Scientist: The target is an archaeal inosine/xanthosine triphosphatase: MILNIGSKNIVKIEALKETINDYKFLSDAKIITKDINSDVSEQPMTIDETVDGAINRAKASYGDCDYSIGIESGFMKVKNAKTGYMEVTVCAIHDGTDTSLGFSSCFECPPKVMKNILDKDQDLTQACNSVGLTADPKLGQAQGMIGILTKGRVKRKDYTKQAITMALIQLDNRELYN

The starting minibinder is: SFYDFFLAIEDEEARSFFADAAIDTAEEYGYDADSDDGDFFSDDEDNEEIQDEVYEEYEEWLASR

Co-folded model of the target and the binder:
């Protein structure tokens, strides 16, 4: 079993490695990392753009593998959210013909963070830094903004694993999705 | 390669420590470790110092467990 992941981001790669250990048909898979451009903006601002980024990474990394994986973080428009947006991570899994999707849990960013993204053309990391959202030295940089906002209850890896798990539903239940 | 070493770590706690050390080290060198821009953990000579520091921190952590 060979899995290509269209990313060099170690958080995404770790999330994939940990998630597949729960699946008998994937637990011994070799993961190959690929440096892939999403061909969407650095900060996707709609669900369609965020999904396109994940799909583009999965399809561009496909070749000499059983499956390819693309993971993209971005925003979706949510009318009744305080800022009109929620942050989400999308996983796309491609088998050479078909693409399966899964989403993470999603959350509303602080309004000052969203203002920096919308008005200053900053990505999420830049926007967090501009308002002084910095990692707790005890938790390290791996926690991400979600780790800061949840006070360590959820790390970026945790909700990335959720997106992967949701995308795996179809592969783990092929007869139900034919 | 750096990714091959990381992915070969079977112990989940040890693998998680290695990933956290990699992120923290890359950020000390001024890189955004959460970005998909650039491969600062590649085997290129310019990245060797970052990799060596991560390996050293990992080995020290293993020895102190």
């Amino acid at each position: 079993m060979i899995l290509n992941i269209g990313s060099k981001n170690i958080v995404k790669i770790e999330a994939l490695k940990e998630t597949i250990n729960d699946y008998k048909f994937l637990s011994d898979a070799k993961i190959i990392t690929k440096d892939i451009n999403s061909d969407v903006s650095e900060q996707p601002m709609t669900i369609d753009e965020t999904v396109d980024g994940a799909i583009n990474r999965a399809k561009a990394s496909y070749g000499d593998c059983d499956y390819s994986i693309g993971i993209e973080s971005g925003f979706m428009k949510v009318k009744n959210a305080k800022t009109g947006y929620m942050e989400v991570t999308v996983c796309a899994i491609h088998d050479g013909t078909d693409t399966s999707l899964g989403f993470s849990s999603c959350f509303e960013c602080p309004p000052k963070v969203m203002k920096n993204i919308l008005d200053k053309d900053q990505d999420l990391t830049q926007a967090c830094n501009s308002v002084g959202l910095t990692a707790d030295p005890k938790l390290g940089q791996a926690q991400g903004m979600i780790g800061i906002l949840t006070k360590g209850r959820v790390k970026r890896k945790d909700y990335t694993k959720q997106a992967i798990t949701m995308a795996l539903i179809q592969l783990d239940n092929r007869e139900l999705y034919n | 390669s750096f990714y091959d070493f990381f992915l070969a770590i079977e112990d989940e706690e040890a693998r998680s420590f290695f990933a956290d050390a990699a992120i923290d080290t890359a950020e000390e060198y001024g890189y955004d470790a959460d970005s998909d821009d650039g491969d600062f953990f590649s085997d290129d000579e310019d990245n060797e110092e970052i990799q060596d520091e991560v390996y050293e921190e990992y080995e020290e952590w293993l020895a102190s467990r």

Colleague: Every structure and every effect on binding discussed here comes from computation rather than experiment.

Scientist: What does the first step, F6E in the binder's first helix, do?

Colleague: It is predicted to destabilize the complex strongly. F6 rests against target I10, I13 and E14, while the variant has no reliable pose. Glutamate probably suits neither the hydrophobic isoleucines nor the acidic E14.

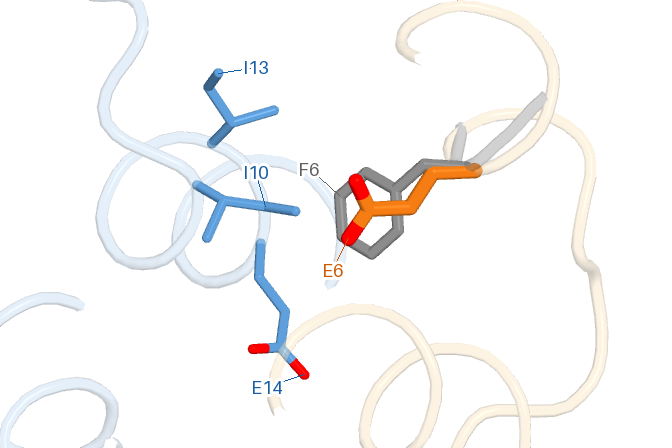
F6E overlaid on the earlier pose beside target I10, I13 and E14, with the old side chain gray, the new one orange and target residues blue. In every panel, a dashed line is a polar contact in that particular model; the text goes by what most predictions agree on, which may be fewer bonds.

Scientist: What about S16Y in the second helix, with D34V in the loop?

Colleague: The pair is predicted to be very damaging. Y16 gains a hydrogen bond to the target's L139 backbone, but valine cannot keep D34's salt bridge to target R156. The binder shifts, and its D36 loses a salt bridge to target K12. Either swap could be responsible.

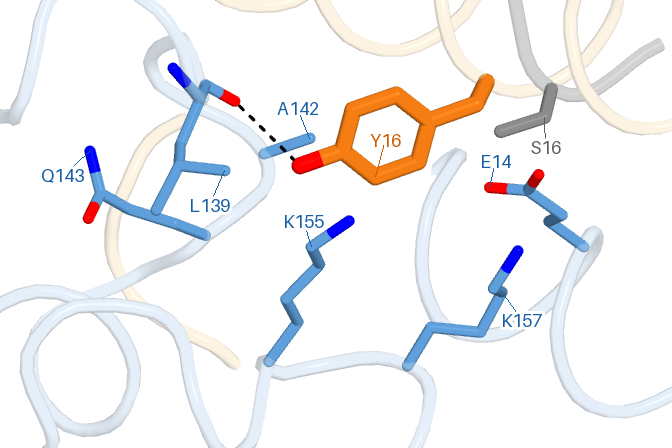
S16Y near target L139, A142 and K155.

Scientist: And D34V with Y3T?

Colleague: Severe destabilization is predicted. Y3, in the first helix, hydrogen-bonds to the target's K8 backbone and lies against K8, I13 and T33. The variant cannot be placed confidently. Threonine may be too short for that site, though D34V clouds the attribution.

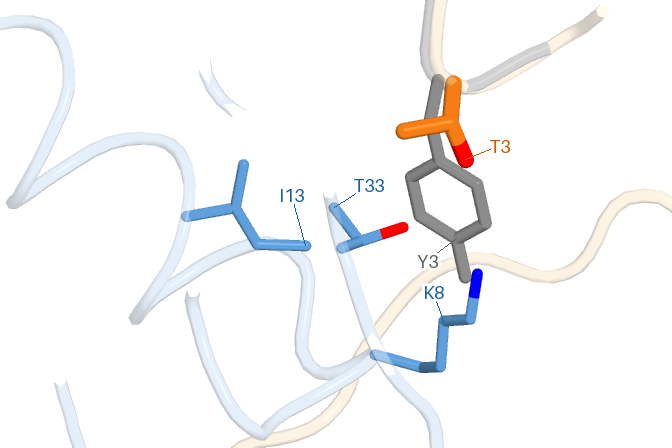
Y3T overlaid on the earlier pose beside target K8, I13 and T33.

Scientist: How does F6Y fare?

Colleague: It is predicted to be highly damaging. The ring still touches target I10 and I13, and Y6 hydrogen-bonds to target E14. But the pose moves, taking binder L7 off target I13 and I31. The new bonds apparently cannot repay the lost hydrophobic packing.

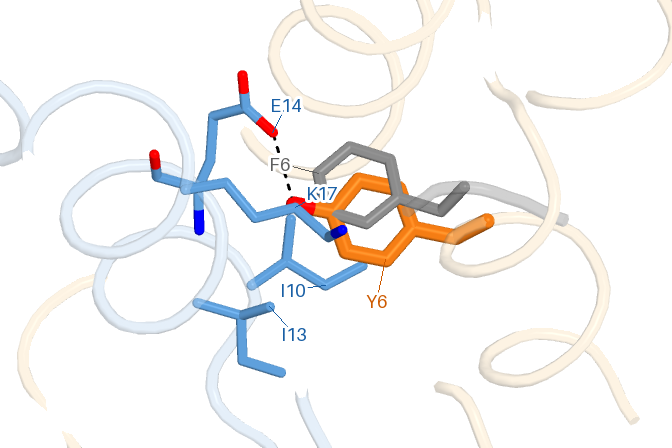
F6Y among target I10, I13, E14 and K17.

Scientist: Suppose F6Y comes with R15L, in the second helix.

Colleague: That is also predicted to destabilize the complex greatly. L15 keeps arginine's contact with target K17, but binder Y6 and A19 both lose target I10. Both tyrosine variants disturb the packing, suggesting that this site accommodates an extra hydroxyl poorly.

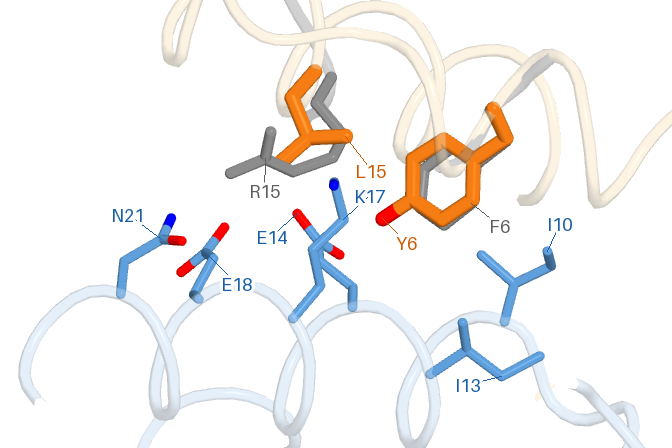
F6Y and R15L with target I10, I13, E14 and K17.

Scientist: What happens with D37K in the loop?

Colleague: It is predicted to stabilize the complex and becomes the baseline. D37 sits near the like-charged target E42, whereas K37 only grazes target K8, D35 and I36. Binder D36 gains a backbone hydrogen bond with target K8, and D34 a hydrogen bond to target T125, although D39 loses its salt bridge to target K8. Less repulsion and a better-seated loop plausibly explain the gain.

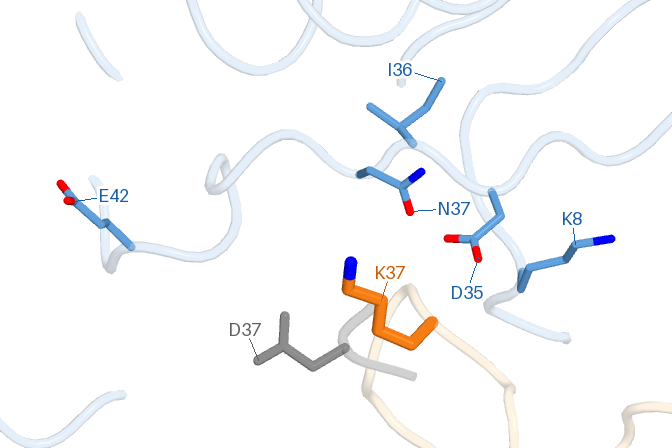
D37K near target K8, D35, I36 and E42.

Scientist: Next, D24Y and E27D in the second helix?

Colleague: They are predicted to be tolerated, with no clear change, so the baseline stays. Position 24 trades a hydrogen bond to the target's Q141 backbone for packing against target K138, while the shorter D27 still reaches Q141. The changes may cancel out.

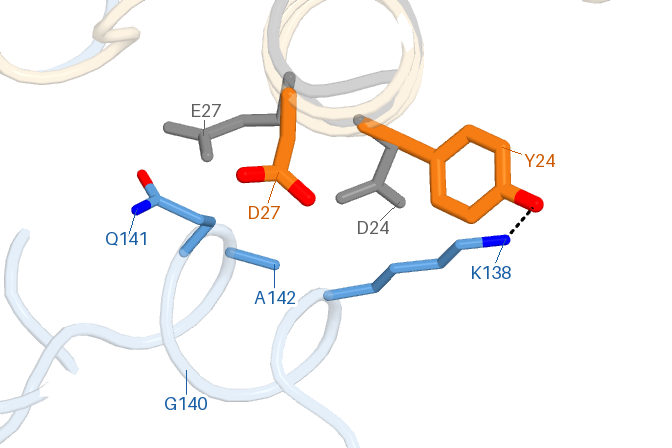
D24Y and E27D beside target K138 and Q141.

Scientist: What does the loop swap D32G do?

Colleague: It is predicted to be damaging. D32 only brushes target T125, and glycine makes no lasting contact, but binder D34 loses its backbone hydrogen bond to target N9. Glycine's flexibility may loosen the loop.

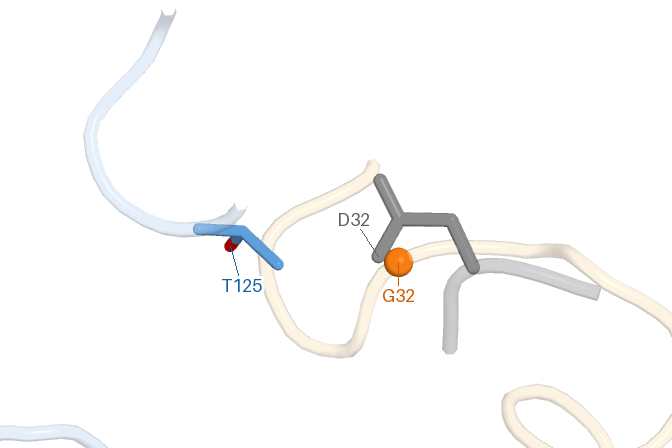
D32G near target T125.

Scientist: And L7F, in the first helix?

Colleague: The prediction is a less stable complex. L7 fits against target I13, K17 and I31; phenylalanine keeps both isoleucines but exchanges K17 for T33. A rigid ring may fit this patch less well than branched leucine.

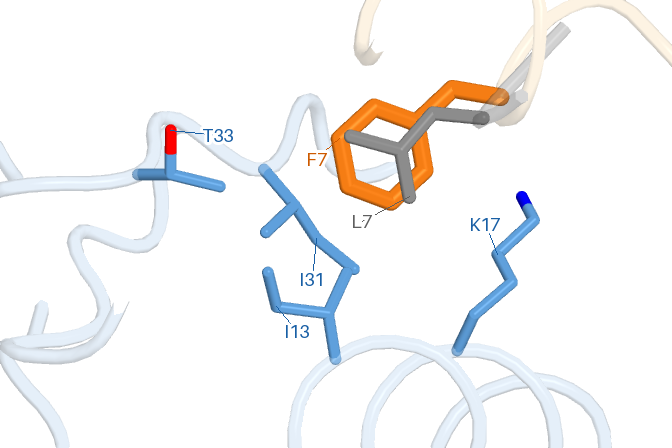
L7F against target I13, K17, I31 and T33.

Scientist: How about A22V with I23R, in the second helix?

Colleague: This step is predicted to destabilize the complex. V22 packs against target I10, and R23 keeps isoleucine's partners while hydrogen-bonding to the target's Q141 backbone. However, it brings positive charge near target R156. Repulsion may outweigh the added contacts, though neither swap is isolated.

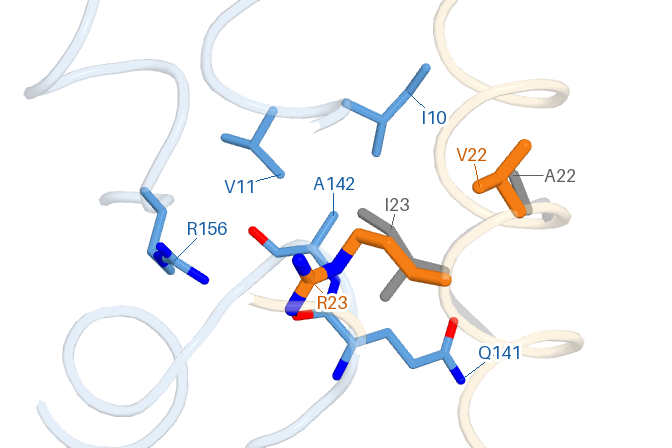
I23R and A22V with target I10, Q141, A142 and R156.

Scientist: What comes of R15W plus the loop swap A33V?

Colleague: Together they are predicted to be severely damaging. W15 spreads from target K17 onto I13 and E14, and V33 makes a backbone hydrogen bond to target N9. Meanwhile binder F6 loses target E14, and binder L7 loses target I13 and K17. The bulky tryptophan may crowd the first helix, although V33 could contribute.

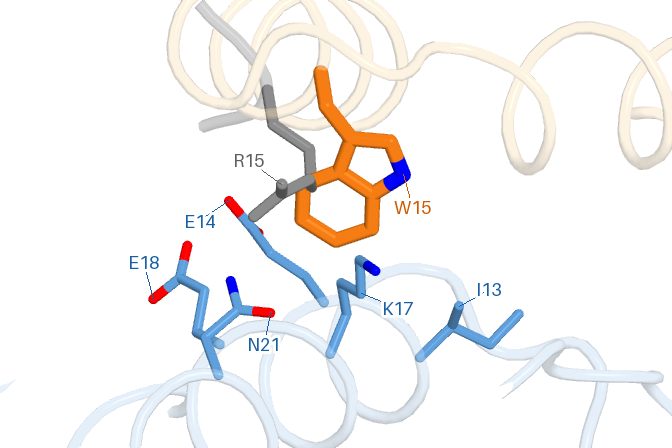
R15W beside target I13, E14 and K17.

Scientist: Back in the loop, what about K37Y?

Colleague: A large loss of stability is predicted for the complex. Where lysine hardly touches the target, tyrosine settles on target I10. The pose shifts, and the loop loses backbone hydrogen bonds to target K8 and N9. Avoiding negative charge here seems insufficient if the replacement draws the loop out of place.

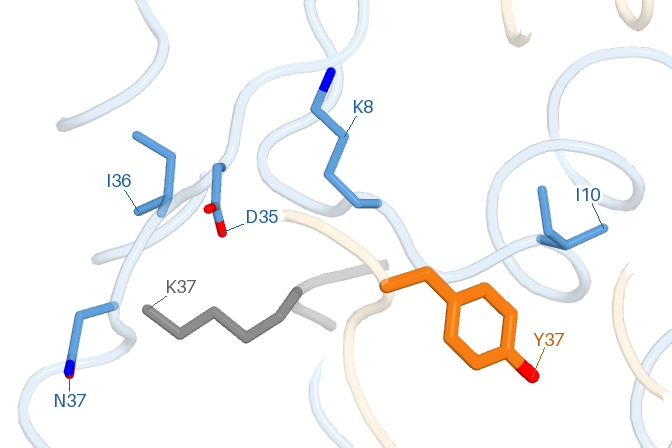
K37Y near target K8, I10 and D35.

Scientist: And next door, D36S?

Colleague: That is predicted to destabilize the complex sharply. D36 forms salt bridges with target K12 and R57 and hydrogen bonds with S7 and K8. Serine manages only a backbone hydrogen bond to R57, so this basic site appears to need the carboxylate.

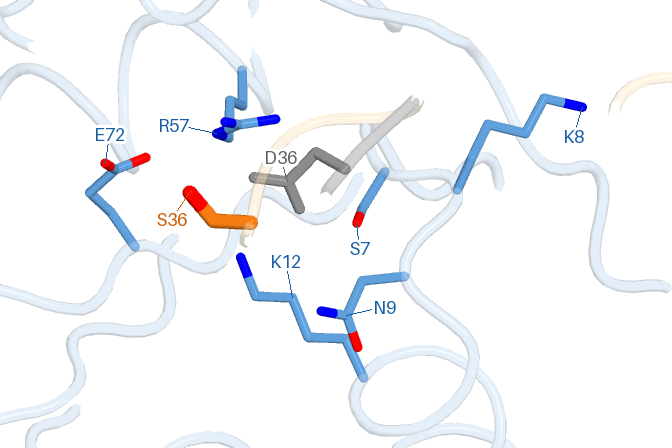
D36S among target S7, K8, K12 and R57.

Scientist: What does D24I do?

Colleague: It is predicted to be damaging. The hydrogen bond to the target's Q141 backbone disappears, and isoleucine scarcely reaches target P137. Unlike the earlier tyrosine, it seems to offer little packing in return.

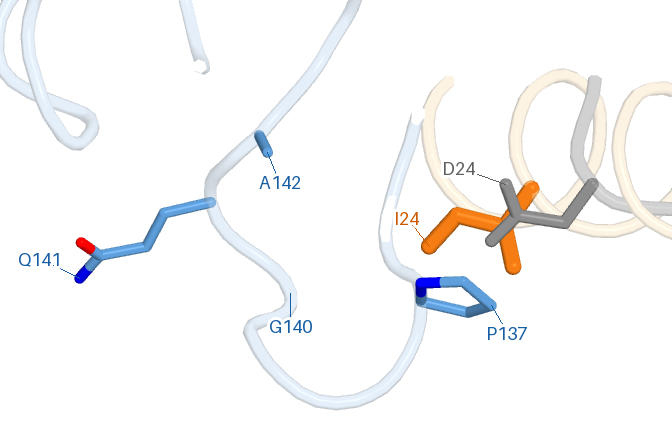
D24I near target P137 and Q141.

Scientist: How does F2K, in the first helix, turn out?

Colleague: It is predicted to destabilize the complex. F2 only skims target I10, and lysine finds no steady partner, so the contacts do not explain this result.

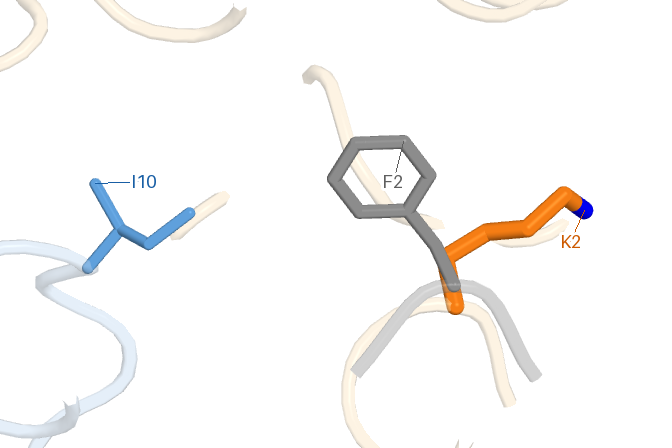
F2K near target I10.

Scientist: What about E27V with Y29H, in the second helix?

Colleague: This pair is predicted to be advantageous and joins the baseline. V27 keeps the contact with target Q141 and adds K138. Binder D24 and E28 also settle against that lysine, with E28 forming a salt bridge. Valine may suit the lysine's hydrocarbon stem. Position 29 has no steady target contact before or after, but an indirect contribution remains possible.

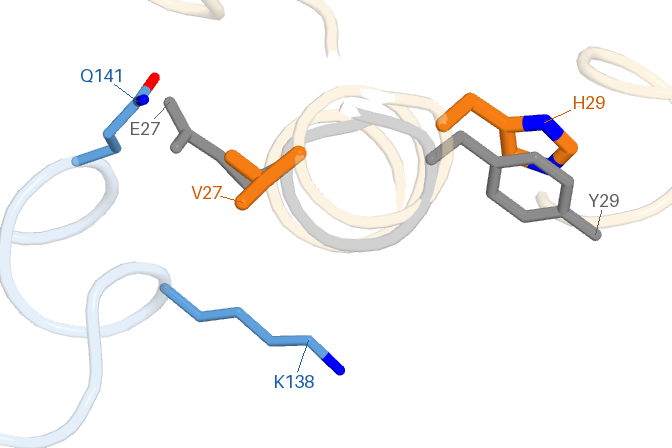
E27V and Y29H with target K138 and Q141.

Scientist: And Y3R with L7E?

Colleague: They are predicted to be very damaging and are not kept. Y3 and L7 together cover target I13, I31 and T33, and no dependable pose emerges without them. Charged side chains probably suit this largely nonpolar surface poorly, though their separate effects are unknown.

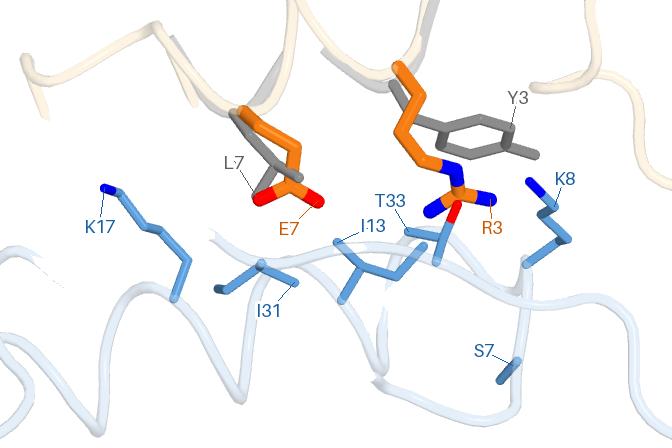
Y3R and L7E overlaid on the earlier pose beside target K8, I13, K17, I31 and T33.

Scientist: Which design is best overall?

Colleague: The one carrying D37K, E27V and Y29H, predicted to form a more stable complex than the starting design: SFYDFFLAIEDEEARSFFADAAIDTAVEHGYDADSDKGDFFSDDEDNEEIQDEVYEEYEEWLASR

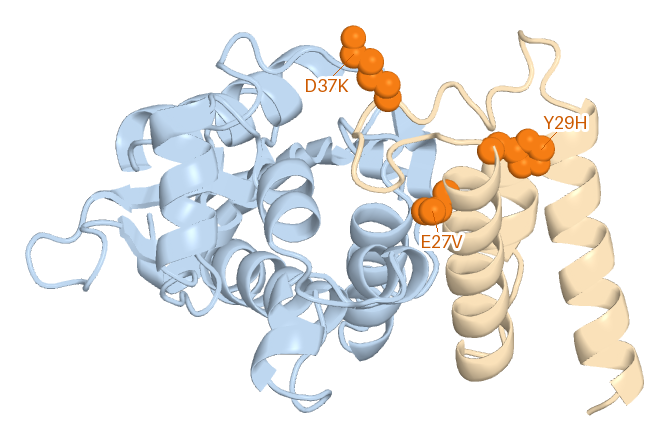
The final complex, with the target pale blue, the binder pale orange and the side chains changed by D37K, E27V and Y29H as orange spheres.

Scientist: So what does this target want from a binder?

Colleague: The predictions favor aromatic Y3 and F6 and aliphatic L7 over target I10, I13 and I31. In the second helix, they favor hydrophobic I23 against target I10 and A142, with D24, V27 and E28 around target K138. In the loop, they favor acidic D36 facing target K12 and R57, probably D34 facing target R156, and lysine at 37 over aspartate or tyrosine.

They argue against charges on the hydrophobic patch, a hydroxyl at binder position 6, glycine at 32, and bulky swaps that gain new contacts by displacing existing ones.